How can a small helical protein grip a surface that mixes charged groups, aromatic rings and exposed loop backbone? That is the problem posed by this site on sex-regulated protein janus-B, approached here with a 71-residue minibinder.

Target sequence: MASLSTIKDVDIDPSGVFKYILIEATDKATRESKMIVRGYGKCPYHADILDSVKEKETKDSKFKCVGGGRINHDNDNKKILVYGYSVGYGKADHQITVDILKKDYPEYKIEFSDEGY

Starting binder: MSPVERLVRIYLEGLAEMTEFLVKKLERMINSGEGVTIEEILRAIREFLIIELDDFEELKYSLERERRKSQ

Predicted starting complex, target first:
């Protein structure tokens, strides 16, 4: 898993409200895969996030967006809320995103909402 | 279904779902017995409209990307 291990599970802005996508990263050689989370306030659209990941990450893996939404990263209160959907990619399975985020933010209260925001 | 039709359908279905959630949220606020204010109701509606405008802008962006692919 050397190629997948070089890809962070989570890369999101340190605070604020921003769009995010859930990505299936697949190693081209081994065909192993994992889910990763990406979200940036500098990206006004979900497609911009995927474009950035494909540009920055290793070419030994392929990246498929499996849905999106928004993240409210309240760093001051150690809270993350995952919600919403992507017009272009559909709604992510936010439970998967929450489970991934909990590994990187073990002291946070991390929840998702299916009620919009 | 064309890529354009798919994008518009996703947007409209999302808008319909989000509108339904707003109605349910407002019903809970009004029926809570805590005396919800007009300001709180308007704030909830305003926050919904801001998000829906942002989603509309993303629909426009996505449709423009589809048009460029056909050139």
């Amino acid at each position: 898993m050397a190629s997948l291990s070089t890809i962070k599970d989570v890369d999101i802005d340190p605070s604020g409200v921003f769009k995010y996508i859930l990505i299936e990263a697949t190693d081209k050689a081994t065909r192993e895969s994992k889910m990763i989370v990406r979200g940036y306030g500098k990206c006004p659209y979900h497609a911009d996030i995927l474009d950035s990941v494909k540009e920055k990450e290793t070419k030994d893996s392929k990246f498929k967006c499996v849905g999106g939404g928004r993240i409210n990263h309240d760093n001051d209160n150690k809270k993350i809320l995952v919600y919403g959907y992507s017009v272009g990619y559909g709604k992510a399975d936010h439970q998967i995103t929450v489970d991934i985020l909990k590994k990187d933010y073990p002291e946070y209260k991390i929840e998702f909402s299916d009620e919009g925001y | 279904m064309s890529p354009v039709e798919r994008l518009v359908r996703i947007y409209l279905e999302g808008l319909a779902e989000m509108t339904e959630f707003l109605v349910k949220k407002l019903e809970r606020m009004i029926n809570s017995g805590e005396g919800v204010t007009i300001e709180e109701i308007l704030r909830a509606i305003r926050e919904f409209l801001i998000i829906e405008l942002d989603d509309f802008e993303e629909l426009k962006y996505s449709l423009e990307r589809e048009r460029r692919k056909s050139q």

The structures are predictions, and every verdict on binding is computed from them, not measured. Each design is compared with the parent sequence, meaning the best so far.

## Lysine at 65

Problem: The binder's Arg65, in helix 2, forms a salt bridge with target Asp51. What does R65K do?

Solution: Predicted binding is about the same, so the parent sequence stays. Lys65 only grazes target Ala47, and binder Tyr61 loses its hydrogen bond to target Asp48. Keeping the positive charge may compensate for losing the bridge.

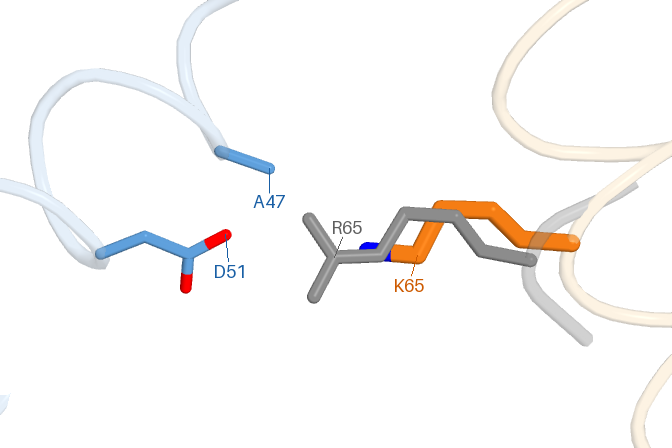
R65K beside target Ala47 and Asp51, with the old side chain gray, the new one orange and target residues blue. In every panel, a dashed line is a polar contact in that particular model; the text follows the consensus of the predictions, so the two can differ.

## Tyrosine at 15

Problem: Leu15, in the binder's helix 1, brushes target Tyr85. Does L15Y matter?

Solution: No real change in binding is predicted, and the substitution is dropped. The ring is just as marginal to Tyr85 as the leucine.

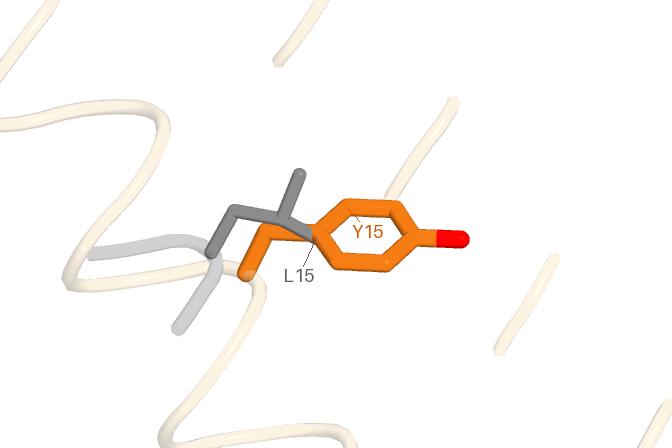
L15Y, with no target residue near enough to draw.

## Amides in helix 1

Problem: Binder Met18 rests on target Gly116, and binder Phe21 on target Asp114, Glu115 and Gly116. What follows from M18Q/F21N?

Solution: The pair is predicted to strengthen binding and becomes the parent sequence. Gln18 lies against target Tyr117, while Asn21 hydrogen-bonds to the backbone of target Glu115. Polar groups plausibly suit this acidic stretch, though neither substitution can take sole credit.

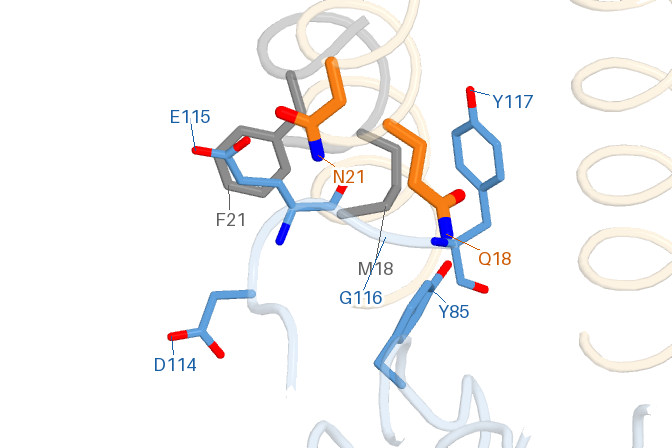
M18Q/F21N with target Tyr85, Asp114, Glu115, Gly116 and Tyr117.

## Charges in helix 2

Problem: Binder Glu47 has no lasting target contact, and binder Glu57 skims target Tyr45. How does E47D/E57K fare?

Solution: Modelled binding holds level, and the parent sequence stands. Both positions remain peripheral. Elsewhere, binder Gln18 gains a hydrogen bond to target Tyr85 while binder Asn21 leaves target Glu115, changes that may offset each other.

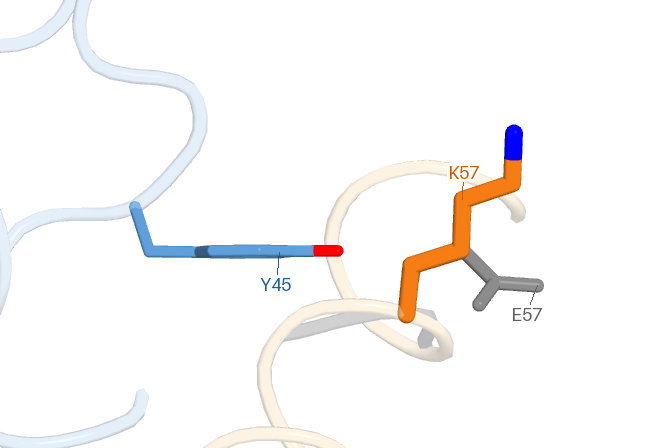
E57K beside target Tyr45.

## Lysines near the N-terminus

Problem: Neither Glu5 nor Arg9 of the binder holds onto the target. What about E5K/R9K?

Solution: Binding is predicted to stay much as it is, so neither is kept. The lysines also make no lasting contact, which probably explains the indifference.

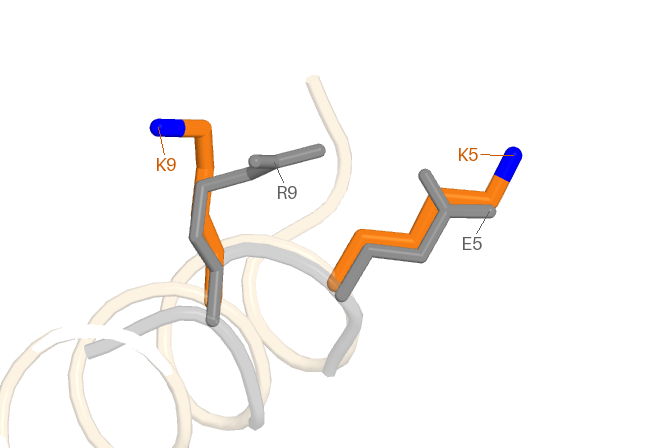
E5K/R9K, with no target residue in drawing range.

## Positions 54 and 58

Problem: In helix 2, binder Asp54 forms salt bridges with target Lys19 and Arg70. Binder Glu58 also pairs with Lys19, hydrogen-bonds to target His46 and lies against target Tyr45 and Val87. What happens with D54E/E58Q?

Solution: This design is predicted to weaken binding greatly and is discarded. It has no reliable placement on the target. Lengthening one acid and neutralizing the other probably disrupts the network around Lys19, but their effects cannot be separated.

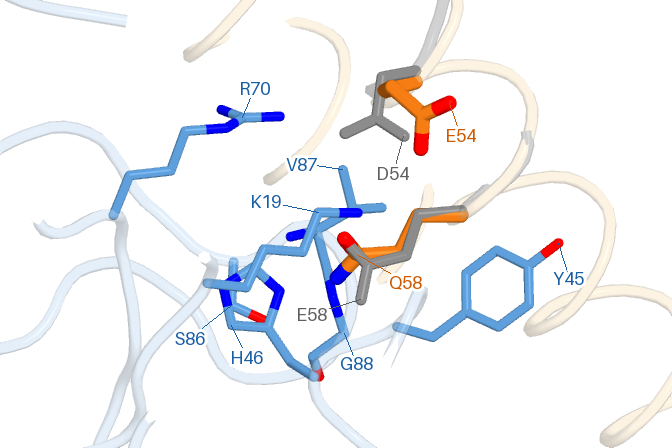
D54E/E58Q laid onto the parent's pose, with target Lys19, Tyr45, His46, Arg70 and Val87.

## Histidine at 65

Problem: Binder Arg65 lies on target Ala47 while pairing with target Asp51. Where does R65H lead?

Solution: It is predicted to weaken binding and is not retained. His65 keeps no stable contact, and binder Tyr61 loses its bond to target Asp48. Lysine loses that bond too, so histidine's shorter, mostly neutral side chain is the likelier cause.

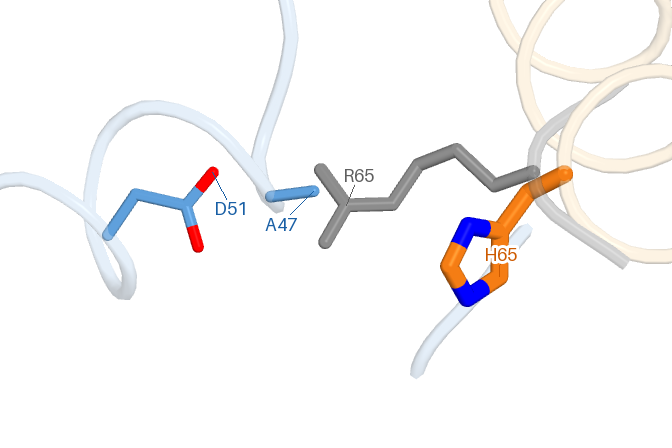
R65H near target Ala47 and Asp51.

## Positions 14 and 61

Problem: Binder Gly14 sits lightly by target Tyr85, while binder Tyr61 packs against target Tyr45 and hydrogen-bonds to target Asp48. What is the effect of G14I/Y61L?

Solution: The prediction is a large weakening of binding, without a trustworthy pose, so the parent sequence remains. Isoleucine may crowd Tyr85, and leucine lacks both the ring and the hydroxyl. Either could be responsible.

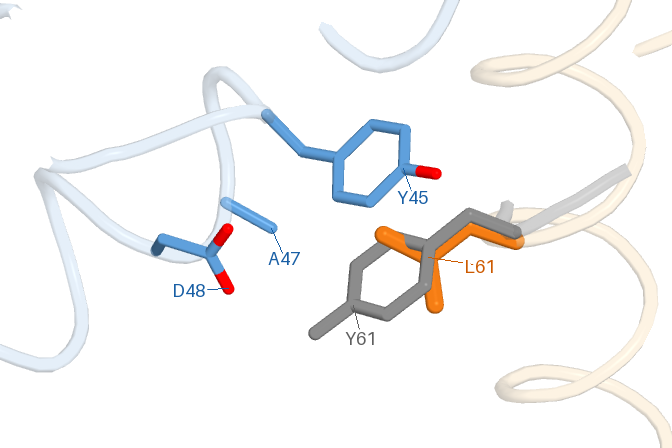
Y61L with target Tyr45, Ala47 and Asp48.

## Positions 10 and 55

Problem: Binder Ile10 lies against target Tyr85 and Val87. Binder Asp55 also meets Val87 and pairs with target Arg70. What comes of I10G/D55T?

Solution: Together they are predicted to weaken binding and are set aside. Gly10 loses contact, while Thr55 touches target Val87 and Tyr117 without the salt bridge. Binder Tyr11 also leaves Val87. Lost hydrophobic cover and glycine's poor helix propensity may outweigh a new bridge from binder Glu17 to target Lys91.

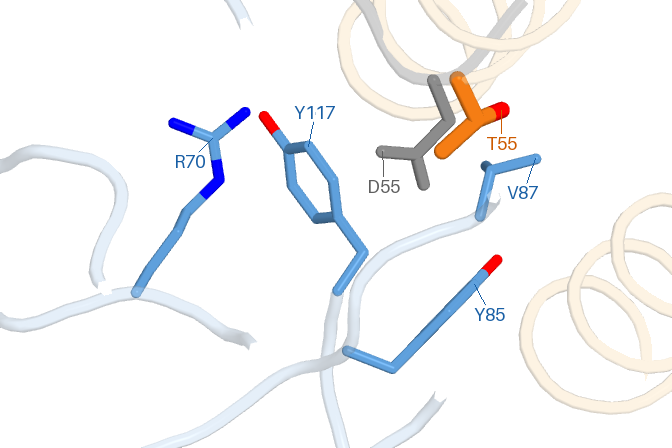
D55T among target Arg70, Tyr85, Val87 and Tyr117.

## Positions 17 and 65

Problem: Binder Glu17 just reaches target Asp114, and binder Arg65 engages target Ala47 and Asp51. How does E17Y/R65V compare?

Solution: Weaker binding is predicted, with an uncertain pose, and the design is left behind. Valine cannot pair with Asp51, consistent with the histidine result, but Tyr17 may share the blame.

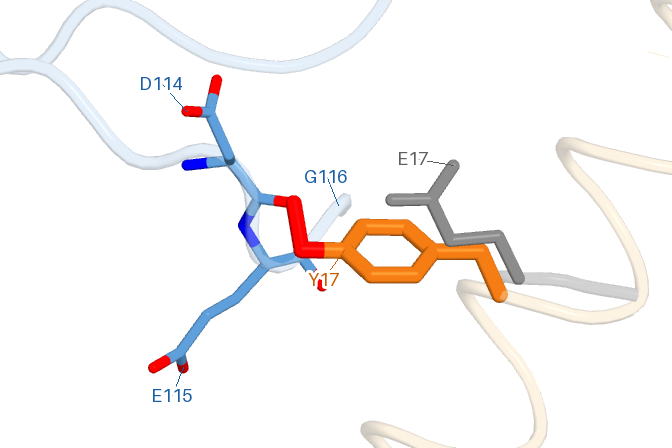
E17Y beside target Asp114, Glu115 and Gly116.

## Positions 18 and 57

Problem: Binder Gln18 rests on target Tyr117, and binder Glu57 grazes target Tyr45. What does Q18Y/E57D bring?

Solution: Predicted binding hardly moves, and the parent sequence is retained. Tyr18 contacts target Tyr85 as well as Tyr117, and Asp57 stays marginal. Binder Ile51 slips off target Arg70, perhaps cancelling any gain from the ring.

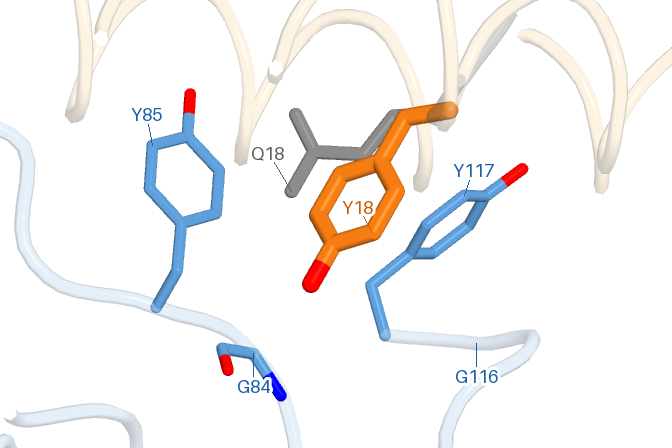
Q18Y with target Gly84, Tyr85, Gly116 and Tyr117.

## Acids at 18 and 59

Problem: Binder Gln18 touches target Tyr117, while Leu59, in the binder's helix 2, packs against target Val87. What results from Q18D/L59E?

Solution: These substitutions are predicted to strengthen binding greatly, giving a new parent sequence. Asp18 keeps the Tyr117 contact and hydrogen-bonds to target Tyr85, whereas Glu59 scarcely reaches Val87. The backbone of binder Leu22 now bonds to Tyr117, although binder Asn21 releases target Glu115. A short carboxylate may seat helix 1 better, but this pair alone cannot establish that.

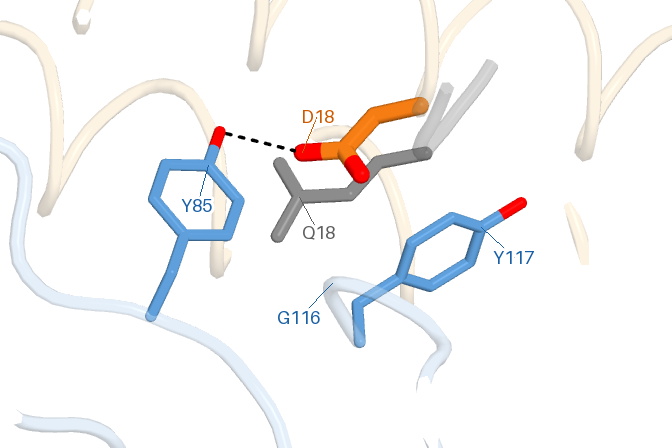
Q18D with target Tyr85, Gly116 and Tyr117.

## Phenylalanine at 52

Problem: Glu52, in the binder's helix 2, makes only glancing contact with target Tyr85. What does E52F change?

Solution: The substitution is predicted to weaken binding and is rejected. Phe52 finds no lasting partner, and binder Leu22 loses its backbone bond to target Tyr117. Binder Asp18 and Asn21 gain bonds to the target's backbone, so the contacts only partly explain the decline.

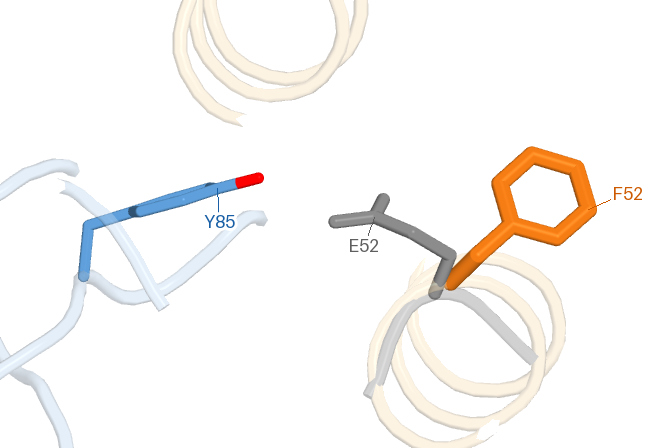
E52F near target Tyr85.

## Asparagine at 55

Problem: Binder Asp55 pairs with target Arg70 and lies on target Val87. What happens with D55N?

Solution: Binding is predicted to strengthen, and this becomes the parent sequence. Asn55 keeps the Val87 contact and trades the salt bridge for a hydrogen bond to target Tyr85. A neutral amide may cost less to bury here, especially among the binder's many nearby acids.

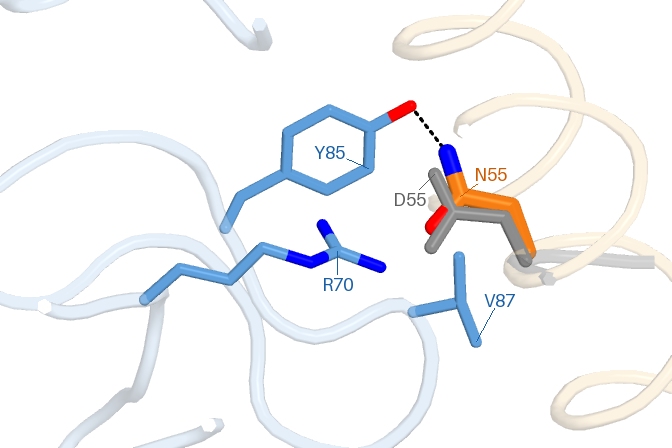
D55N with target Arg70, Tyr85 and Val87.

## Positions 18 and 65

Problem: Binder Asp18 hydrogen-bonds to target Tyr85 and touches target Tyr117, while binder Arg65 meets target Ala47 and Asp51. How does D18Q/R65L perform?

Solution: A large loss of binding strength is predicted, so the parent sequence holds. Gln18 touches both tyrosines without the hydrogen bond, and Leu65 merely brushes Ala47. Binder Gly14 and Asn55 also lose their bonds to Tyr85, and binder Leu22 its bond to Tyr117. Both substitutions may contribute.

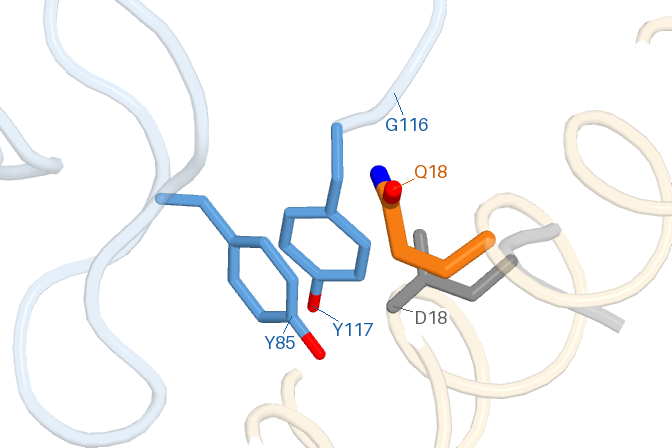
D18Q with target Tyr85, Gly116 and Tyr117.

## Positions 6 and 61

Problem: Binder Arg6 skims target Gly88 and Tyr89, and binder Tyr61 engages target Tyr45 and Asp48. What follows from R6S/Y61E?

Solution: The design is predicted to weaken binding sharply and goes no further. Ser6 makes no stable contact. Glu61 still touches Tyr45 but loses the bond to Asp48, which pairs with binder Arg65 instead. Replacing a ring with an acid beside Asp48 is the likelier cause, though it is not isolated.

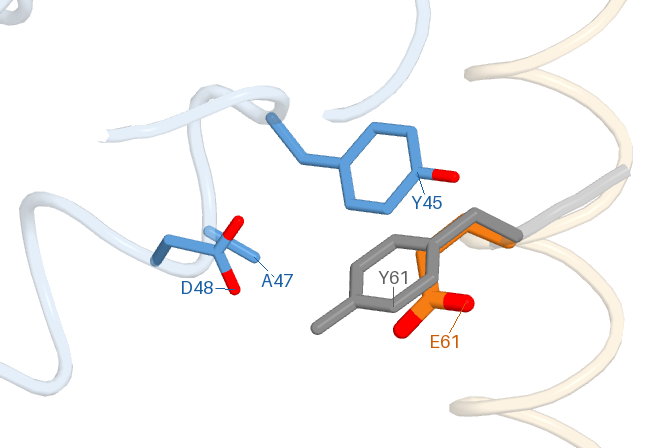
Y61E with target Tyr45, Ala47 and Asp48.

## Glutamine at 18

Problem: Binder Asp18 bonds to target Tyr85 and rests on target Tyr117. What does D18Q do by itself?

Solution: Alone, it is predicted to weaken binding greatly, and Asp18 stays. Gln18 contacts both rings but lacks the Tyr85 hydrogen bond, while binder Leu22 and Phe48 disengage from Tyr117. This isolates the value of aspartate in this parent sequence, probably as a short, charged acceptor that positions helix 1.

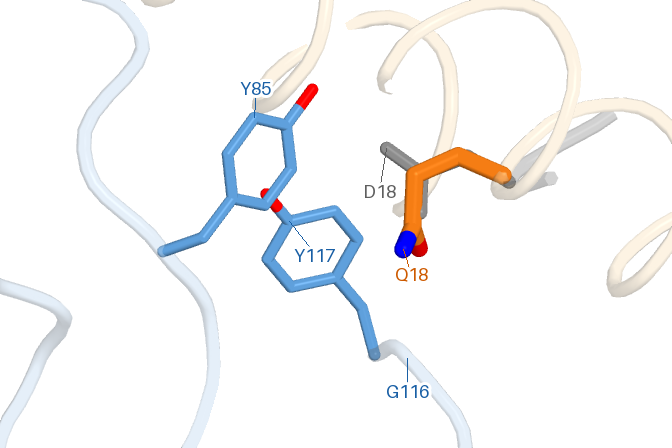
D18Q beside target Tyr85, Gly116 and Tyr117.

## What the target favors

The best design carries M18D/F21N/D55N/L59E. It is predicted to bind far more strongly than the starting binder, with a confidently modelled interface.

Final binder: MSPVERLVRIYLEGLAEDTENLVKKLERMINSGEGVTIEEILRAIREFLIIELDNFEEEKYSLERERRKSQ

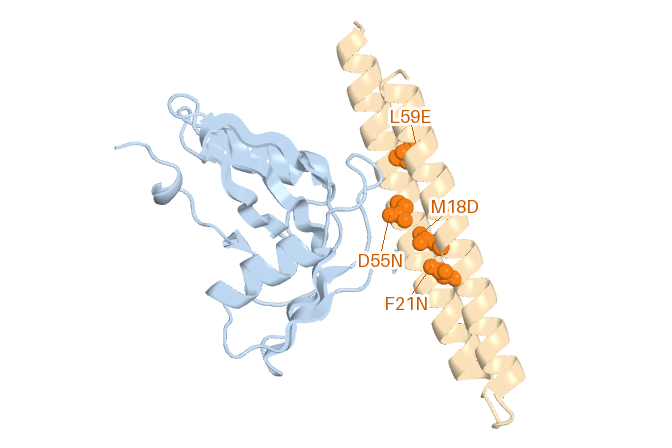
The final complex, with the target pale blue, the binder pale orange and side chains that differ from the start as orange spheres.

The predictions favor hydrogen-bond partners around target Tyr85: binder Asp18, Asn55 and the backbone of Gly14. Asp18 and Asn55 have the clearest support, each from a single substitution. Hydrophobic side chains complete this region, with binder Leu7 and Ile10 on the target loop from Val87 to Gly90, and binder Phe48 and Ile51 on target Tyr117.

Along helix 2, the models favor keeping binder Asp54 and Glu58 facing target Lys19, Arg70 and His46, and binder Tyr61 against target Tyr45 and Asp48, although the evidence comes from paired substitutions. Binder position 65 appears to need a long, positive side chain near target Asp51.

The predictions argue against glutamine replacing Asp18, phenylalanine at 52 and shorter, neutral residues at 65. Less certainly, they also disfavor bulk at 14 and glycine at 10. The substitutions tried at binder positions 5, 9, 15, 47 and 57 make little predicted difference.